Mutating a nanobody against an archaeal protein

Our target is a dinitrogenase iron-molybdenum cofactor biosynthesis domain-containing protein from Archaea.

Target sequence: MKICVTAEEPQLSSLIAEEFGHAPYFIIYDSFTQKWDAVPNDAGPSTEGAGMVAAEQIARLEADVVLTGFIGPHGVKKLRSRNIKIIQDEEGTVEAAIKKYIKKHGNECVPAKTSTRTDFPE

Starting nanobody, numbered sequentially along the chain: QLQLVESGGGLVQAGGSLRLSCTASGSTLNMGWFRQGPGKEREFVAVIFLVLDVTYYVDSVKGRFTISRDNAKNTLYLQMNSLKSEDTAVYYCAANSAANPDTWYWGKGTRVTVSS

Computed backbone of the complex, before any changes:
Amino acid sequence: MKICVTAEEPQLSSLIAEEFGHAPYFIIYDSFTQKWDAVPNDAGPSTEGAGMVAAEQIARLEADVVLTGFIGPHGVKKLRSRNIKIIQDEEGTVEAAIKKYIKKHGNECVPAKTSTRTDFPE
Amino acid sequence: QLQLVESGGGLVQAGGSLRLSCTASGSTLNMGWFRQGPGKEREFVAVIFLVLDVTYYVDSVKGRFTISRDNAKNTLYLQMNSLKSEDTAVYYCAANSAANPDTWYWGKGTRVTVSS
Repeated sequence: MKICVTAEEPQLSSLIAEEFGHAPYFIIYDSFTQKWDAVPNDAGPSTEGAGMVAAEQIARLEADVVLTGFIGPHGVKKLRSRNIKIIQDEEGTVEAAIKKYIKKHGNECVPAKTSTRTDFPE
Repeated sequence: QLQLVESGGGLVQAGGSLRLSCTASGSTLNMGWFRQGPGKEREFVAVIFLVLDVTYYVDSVKGRFTISRDNAKNTLYLQMNSLKSEDTAVYYCAANSAANPDTWYWGKGTRVTVSS
């Protein structure tokens, strides 16, 4: 599963960005590989509709969930239209938010299914 | 190819404790425990995400089971306390590696029977 976090700096130790659309960076964390990348937000500081631009970029990154500070209604609508989960009003560091999410939703971060699997993998 | 060997299963009285072990043949990224009870589907029990050092448990075992790892021995543990009859199952170790992170490898399992 891919976890996207809005960030002030391109490191896991960064603070989460207060605003979704104008976040300087998106950090994309892959729970299967435990690798991560930081990408700059395509929306400029004065971009009108920055929430829509950011949401479209995050969809292209194939994020499954976004952890962010405040997010406006257009960003919410766009992310939901792509089946991207939203956890808003997050504070603190990117790393802390990722750990918190995995502690609550870790069944979503493993590939094995709980109800349909009866045999060993091949 | 990653190989996993479980041990430590057995017969235990309800309310008792048991510790399972799983030794991996190589480096792992995520390691966890699954179980399959009689006539049931295999279900998730617990996982450790080794890079972030984060653990996650299914609700039915929270507070009773503890997952841990000995990095020097490349061994995963499951400490099972306050065992209940519904914990009766074959317990499987599972893991992935950095070389093939989308593929999970499985042990052959160790049987746990909880009697009343």

Every structure and every effect on binding described here comes from computation, and none has been measured.

We begin with L50P/L52D, and what this pair produces is weaker predicted binding. In the starting design, our first parent, binder L52 rests against target Y29 and K99 and hydrogen-bonds through its backbone to target Q34, which binder L50 only grazes. The mutant cannot be placed on the target with confidence. A charge in place of a nonpolar contact is a plausible cause, but proline could also distort the loop, and we cannot separate the two.

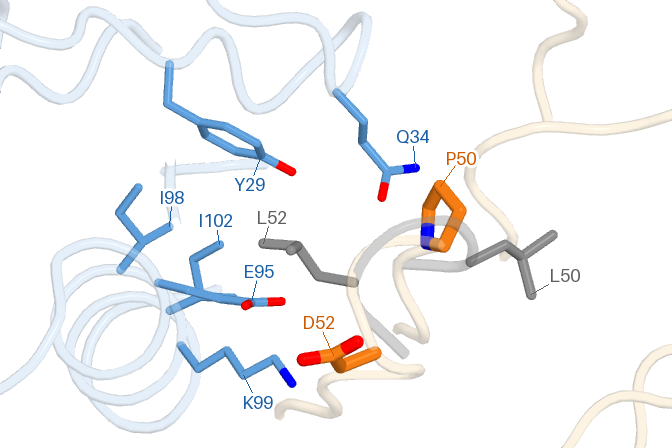
L50P/L52D is laid onto the parent's pose near target Y29, Q34 and K99, with old side chains in gray, new ones in orange and target residues in blue. Each close-up shows one of several predicted models, with close polar atoms joined by dashes; the description keeps to bonds found in a majority of the models.

When F49R is introduced into the parent, modelled binding is weakened. The binder's phenylalanine lies against target I102, C109 and V110, and with arginine no reliable pose emerges. Those three side chains form a hydrophobic patch, which probably offers a charged group little in return for the water it must shed.

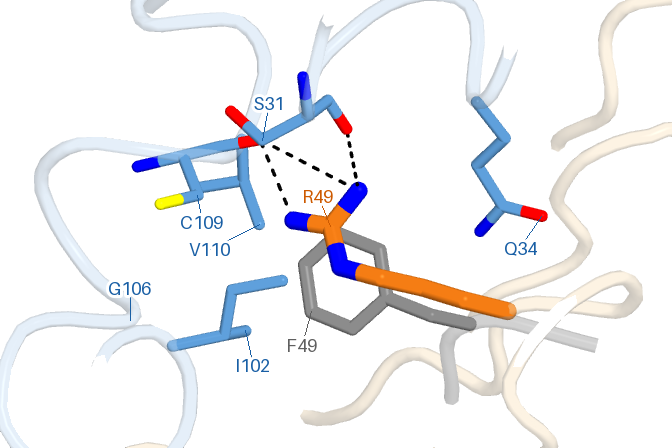
F49R is shown with target I102, C109 and V110.

Following V51P, we expect the target to be bound about as well as by the parent. Proline keeps valine's contact with target Q34 but, having no amide hydrogen, loses the backbone hydrogen bond to it. Binder L29 and N30 also lose their hydrogen bonds to that glutamine. New packing, of binder L29 on target Q34 and binder W104 on target F32, may compensate. A tie leaves the parent in place.

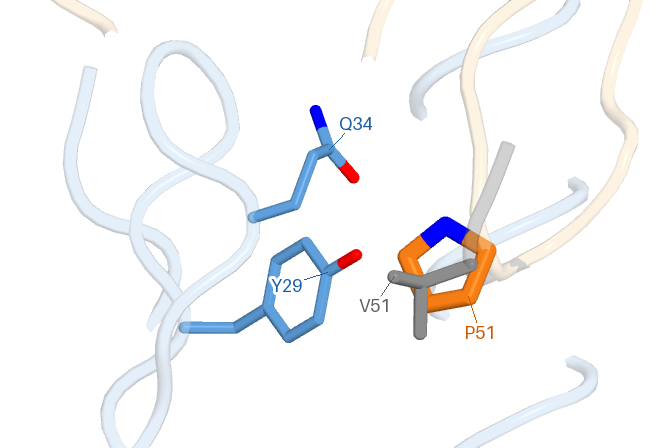
V51P is shown beside target Y29 and Q34.

In the calculation, V47I/T55A appears to be neutral. Isoleucine at binder position 47 meets target V110 just as valine does, and position 55 hardly reaches target K103 as either threonine or alanine. The extra carbon at 47 seems to fit without adding much.

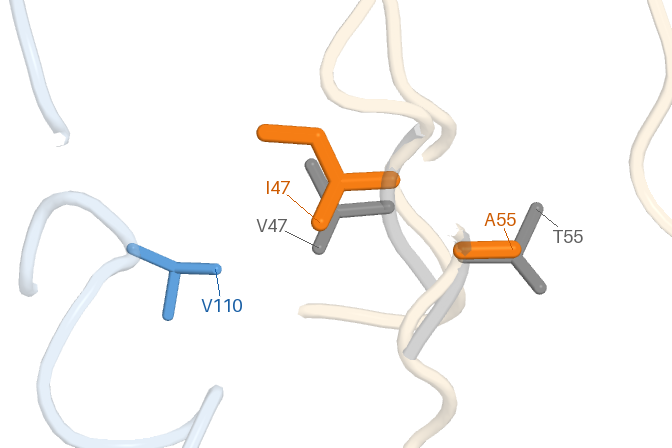
V47I/T55A is shown with target V110.

Predicted affinity after P101I turns out essentially unchanged. The binder's proline touches target T33, whereas isoleucine leans on neighbouring F32. Binder N30 and N96 lose their hydrogen bonds to the backbone of target F32, while the backbone of binder L50 gains one to target Q34. It looks like an even trade.

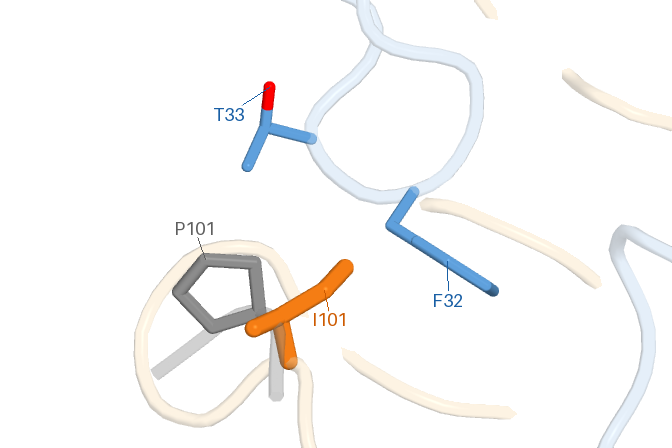
P101I is shown next to target F32 and T33.

With L52T, computed binding comes out weaker than for the parent, and there is no dependable pose to inspect. This time binder position 52 changes alone. Threonine is shorter and more polar than leucine, so it presumably cannot replace the packing against the ring of target Y29 and the hydrocarbon stretch of target K99.

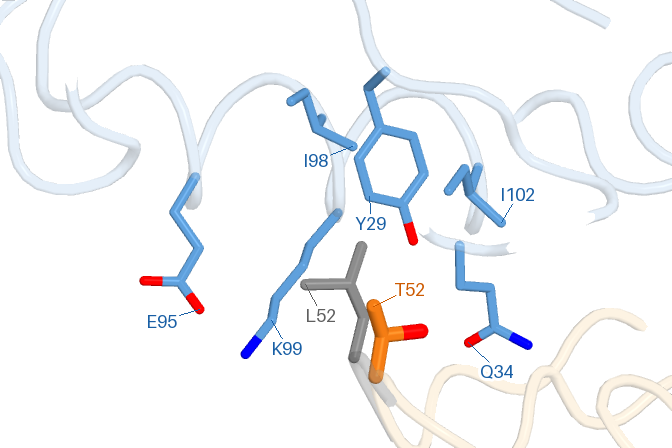
L52T is shown among target Y29, I98 and K99.

What D102G produces is about the same predicted binding. The binder's aspartate only brushes target F32, and glycine makes no lasting contact at all. Apparently there is little here to lose.

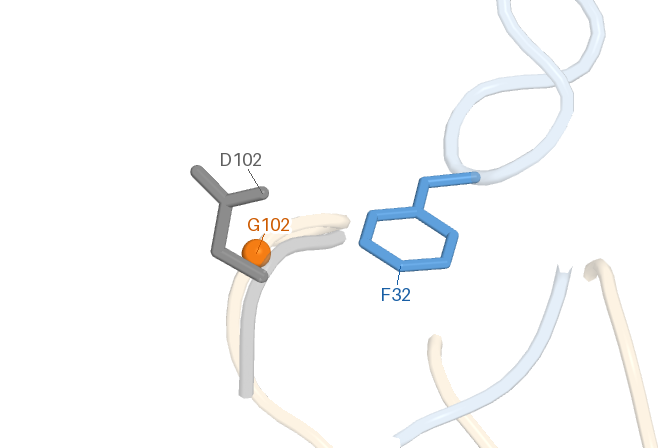
D102G is shown near target F32.

When we put D102S into the parent instead, modelled binding is again left essentially unchanged. Serine also gives up the faint contact with target F32, and a new contact between binder F34 and target V110 brings no clear benefit. Both mutations suggest that the charge at binder position 102 is dispensable.

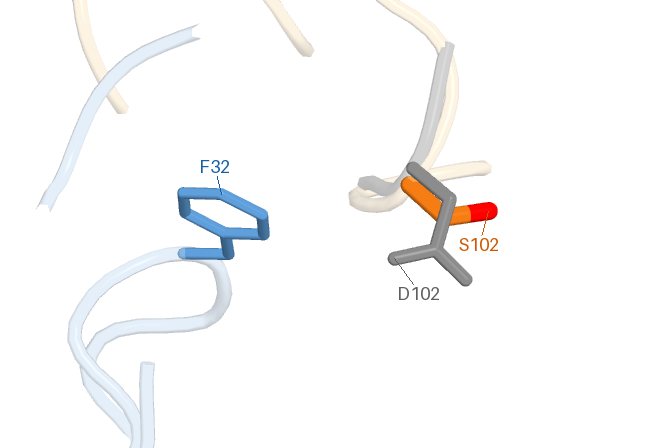
D102S is shown with target F32.

Following L50Q, the target is predicted to be bound about as well as before. Leucine and glutamine alike just skim target Q34, and the loss of binder L29's backbone hydrogen bond to that residue has no evident cost. So this leucine, which has little contact with the target, can become polar.

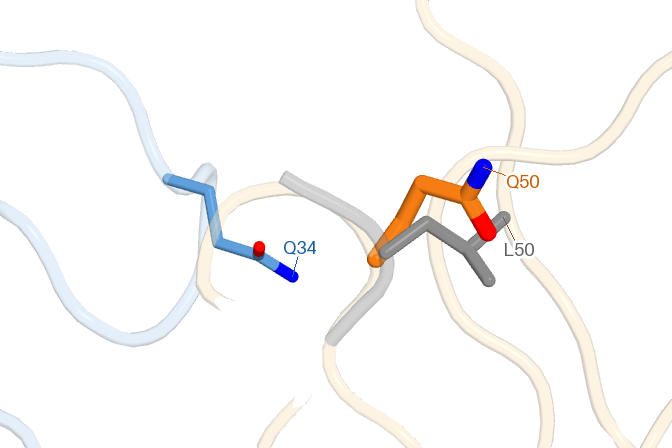
L50Q is shown beside target Q34.

In the model, V54N appears to compromise binding. The binder's valine sits against K99, I102 and K103 on a target helix, and the mutant has no trustworthy placement. Lysines are charged at their tips, but their stems are nonpolar. Together with the isoleucine, they probably make a surface that suits valine better than an amide.

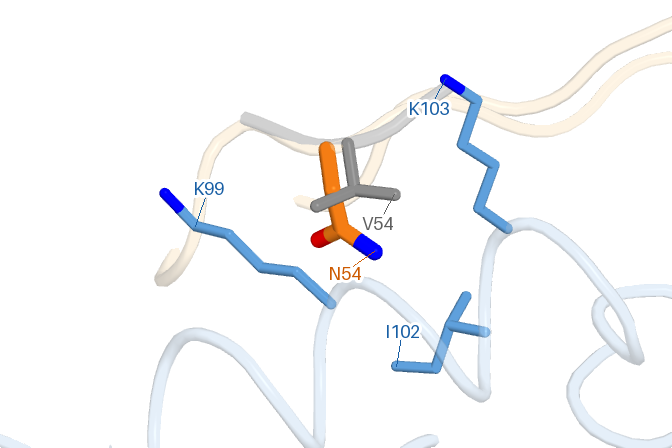
V54N is shown against target K99, I102 and K103.

Computed affinity following L29H turns out about the same. Binder L29 lies against target T33, while histidine hydrogen-bonds to that residue's backbone, and both keep their own backbone bond to target Q34. Elsewhere, binder P101 picks up target K35 and binder Y56 lets go of target K104. A polar contact seems able to stand in for a nonpolar one at this target loop.

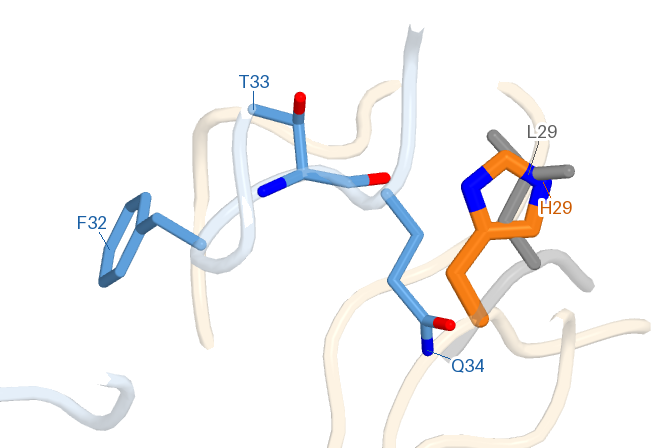
L29H is shown with target F32, T33 and Q34.

With L52G, predicted binding comes out weaker than for the parent. Glycine removes the side chain that meets target Y29 and K99, and the complex can no longer be modelled with confidence. In principle glycine could still make the backbone bond to target Q34, so the likely cost is lost packing, perhaps along with a floppier loop.

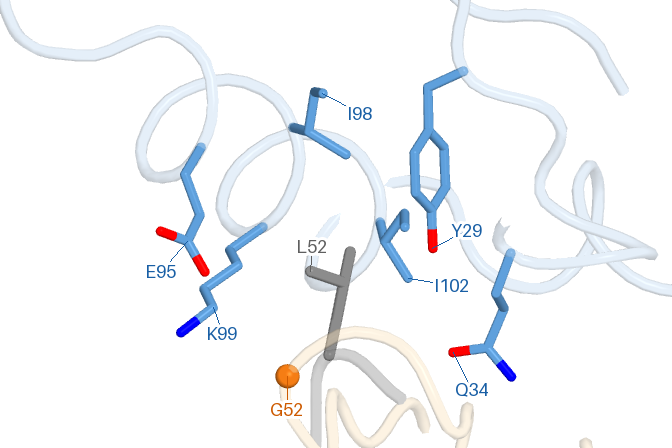
L52G is laid onto the parent's pose near target Y29, Q34 and K99.

What W104Q produces is tighter predicted binding, and this design becomes the parent. The binder's tryptophan covers target V110 and P111, whereas glutamine scarcely reaches P111. Binder N96 now packs against that proline, but binder N30 and N96 lose their hydrogen bonds to the backbone of target F32, and N30 also loses its bond to target Q34. These contacts do not readily explain the gain.

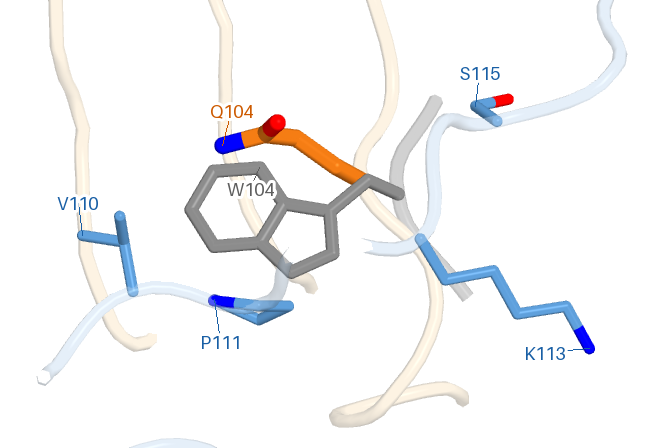
W104Q is shown beside target V110, P111, K113 and S115.

When L52Y/P101M is introduced into this parent, modelled binding is greatly weakened. Here binder L52 nestles among target Y29, E95, I98 and K99, and binder P101 touches target T33. The mutant yields no convincing pose. Tyrosine may be too bulky for the site, and the earlier tolerance of P101I points toward position 52, but neither mutation is tested alone.

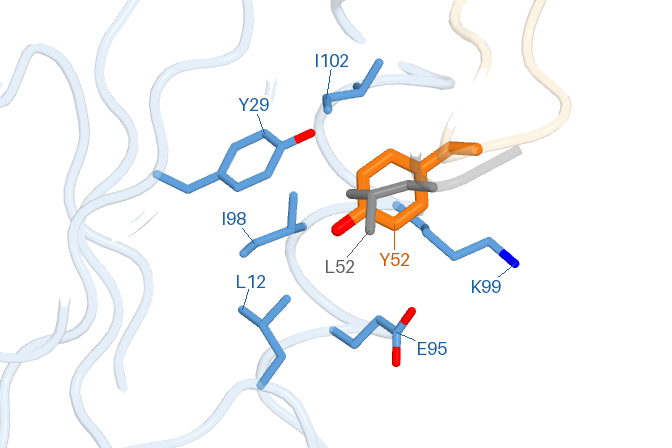
L52Y is shown among target Y29, E95, I98 and K99.

Following N30Q, the target is expected to be bound far better than by the parent, so we carry it forward alongside W104Q. In the parent, binder N30 makes only glancing contact with target Q34 and P111. Glutamine, longer by a methylene, settles against target V110. Binder F44 also gains contact with target N107 and V110, and binder L52 recovers its backbone bond to target Q34. Since the amide group is the same, extra reach is the likely advantage.

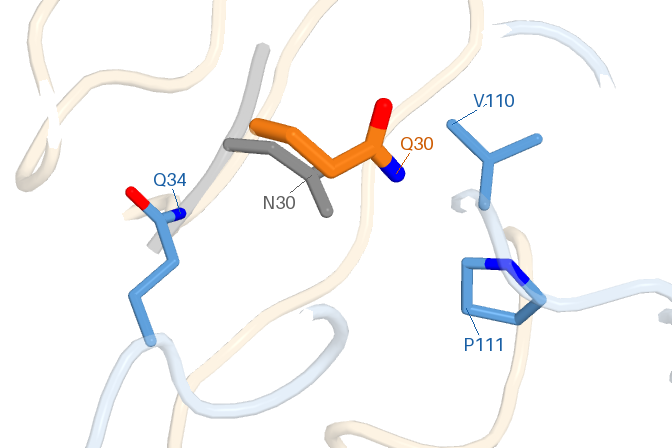
N30Q is shown with target Q34, V110 and P111.

In the calculation, L52I/Q104L appears to boost binding, and both mutations pass into the parent. Binder I52 keeps leucine's contacts with target Y29, Q34 and K99 and adds target I98. Binder L104 does what glutamine does in the preceding parent, resting on target P111 and pairing backbone to backbone with target K113 and S115. Binder Q30 gains a hydrogen bond to the backbone of target C109, while binder N96 leaves target P111. Both new side chains plausibly suit their nonpolar neighbours, but the credit belongs to the pair.

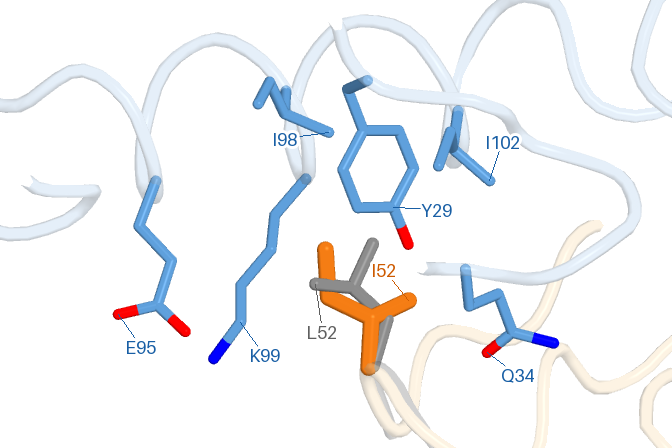
L52I is shown among target Y29, Q34, I98 and K99.

Predicted affinity following F49L turns out far lower, and the parent stays. The ring of binder F49 spans target Q34, I102, G106 and C109, but leucine reaches only Q34 and I102. The pose shifts: binder L29 loses its contact with target T33 and its backbone bond to target Q34, and the hydrogen bond from binder Q30 to the backbone of target S31 moves to F32. Both binder residues now lean on target Q34. Being hydrophobic seems insufficient at position 49, where the breadth of the ring probably matters too.

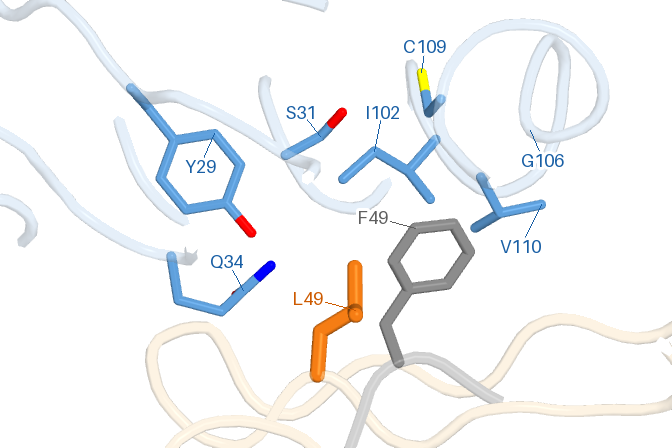
F49L is shown with target Q34, I102, G106 and C109.

The best design overall is therefore N30Q/L52I/W104L, which has a confidently modelled interface and is predicted to bind far better than the starting nanobody.

Final sequence: QLQLVESGGGLVQAGGSLRLSCTASGSTLQMGWFRQGPGKEREFVAVIFLVIDVTYYVDSVKGRFTISRDNAKNTLYLQMNSLKSEDTAVYYCAANSAANPDTLYWGKGTRVTVSS

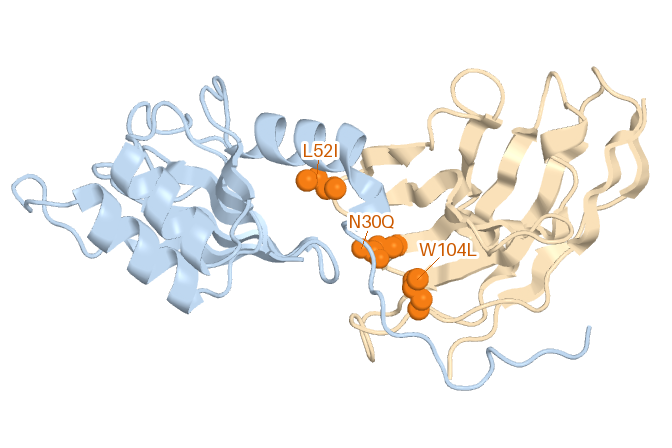
The whole final complex is shown with the target in pale blue, the binder in pale orange and the side chains that differ from the start as orange spheres.

So what does this target want from a binder? The predictions favor a nonpolar core, with phenylalanine at binder position 49 reaching from target Q34 across I102 to C109, isoleucine or leucine at 52 against target Y29 and K99, and valine at 54 on the target helix. Around that core, the binder's backbone at 29, 51 and 52 hydrogen-bonds to target Q34, and binder Y56, never mutated here, lies along target K104 to N107.

They also favor glutamine at binder position 30, long enough to reach target V110 and the backbone of S31 and C109. At binder position 104, beside target P111, glutamine fares better than tryptophan, and leucine does well in company with I52. Binder positions 29, 47, 50, 51, 55, 101 and 102 each accept at least one substitution without a predicted gain. What the predictions tell us to avoid is replacing the ring at 49 with arginine or leucine, putting an amide at 54, and making 52 tiny or polar. Charged or aromatic residues at 52 look unpromising too, though we see them only in double mutants.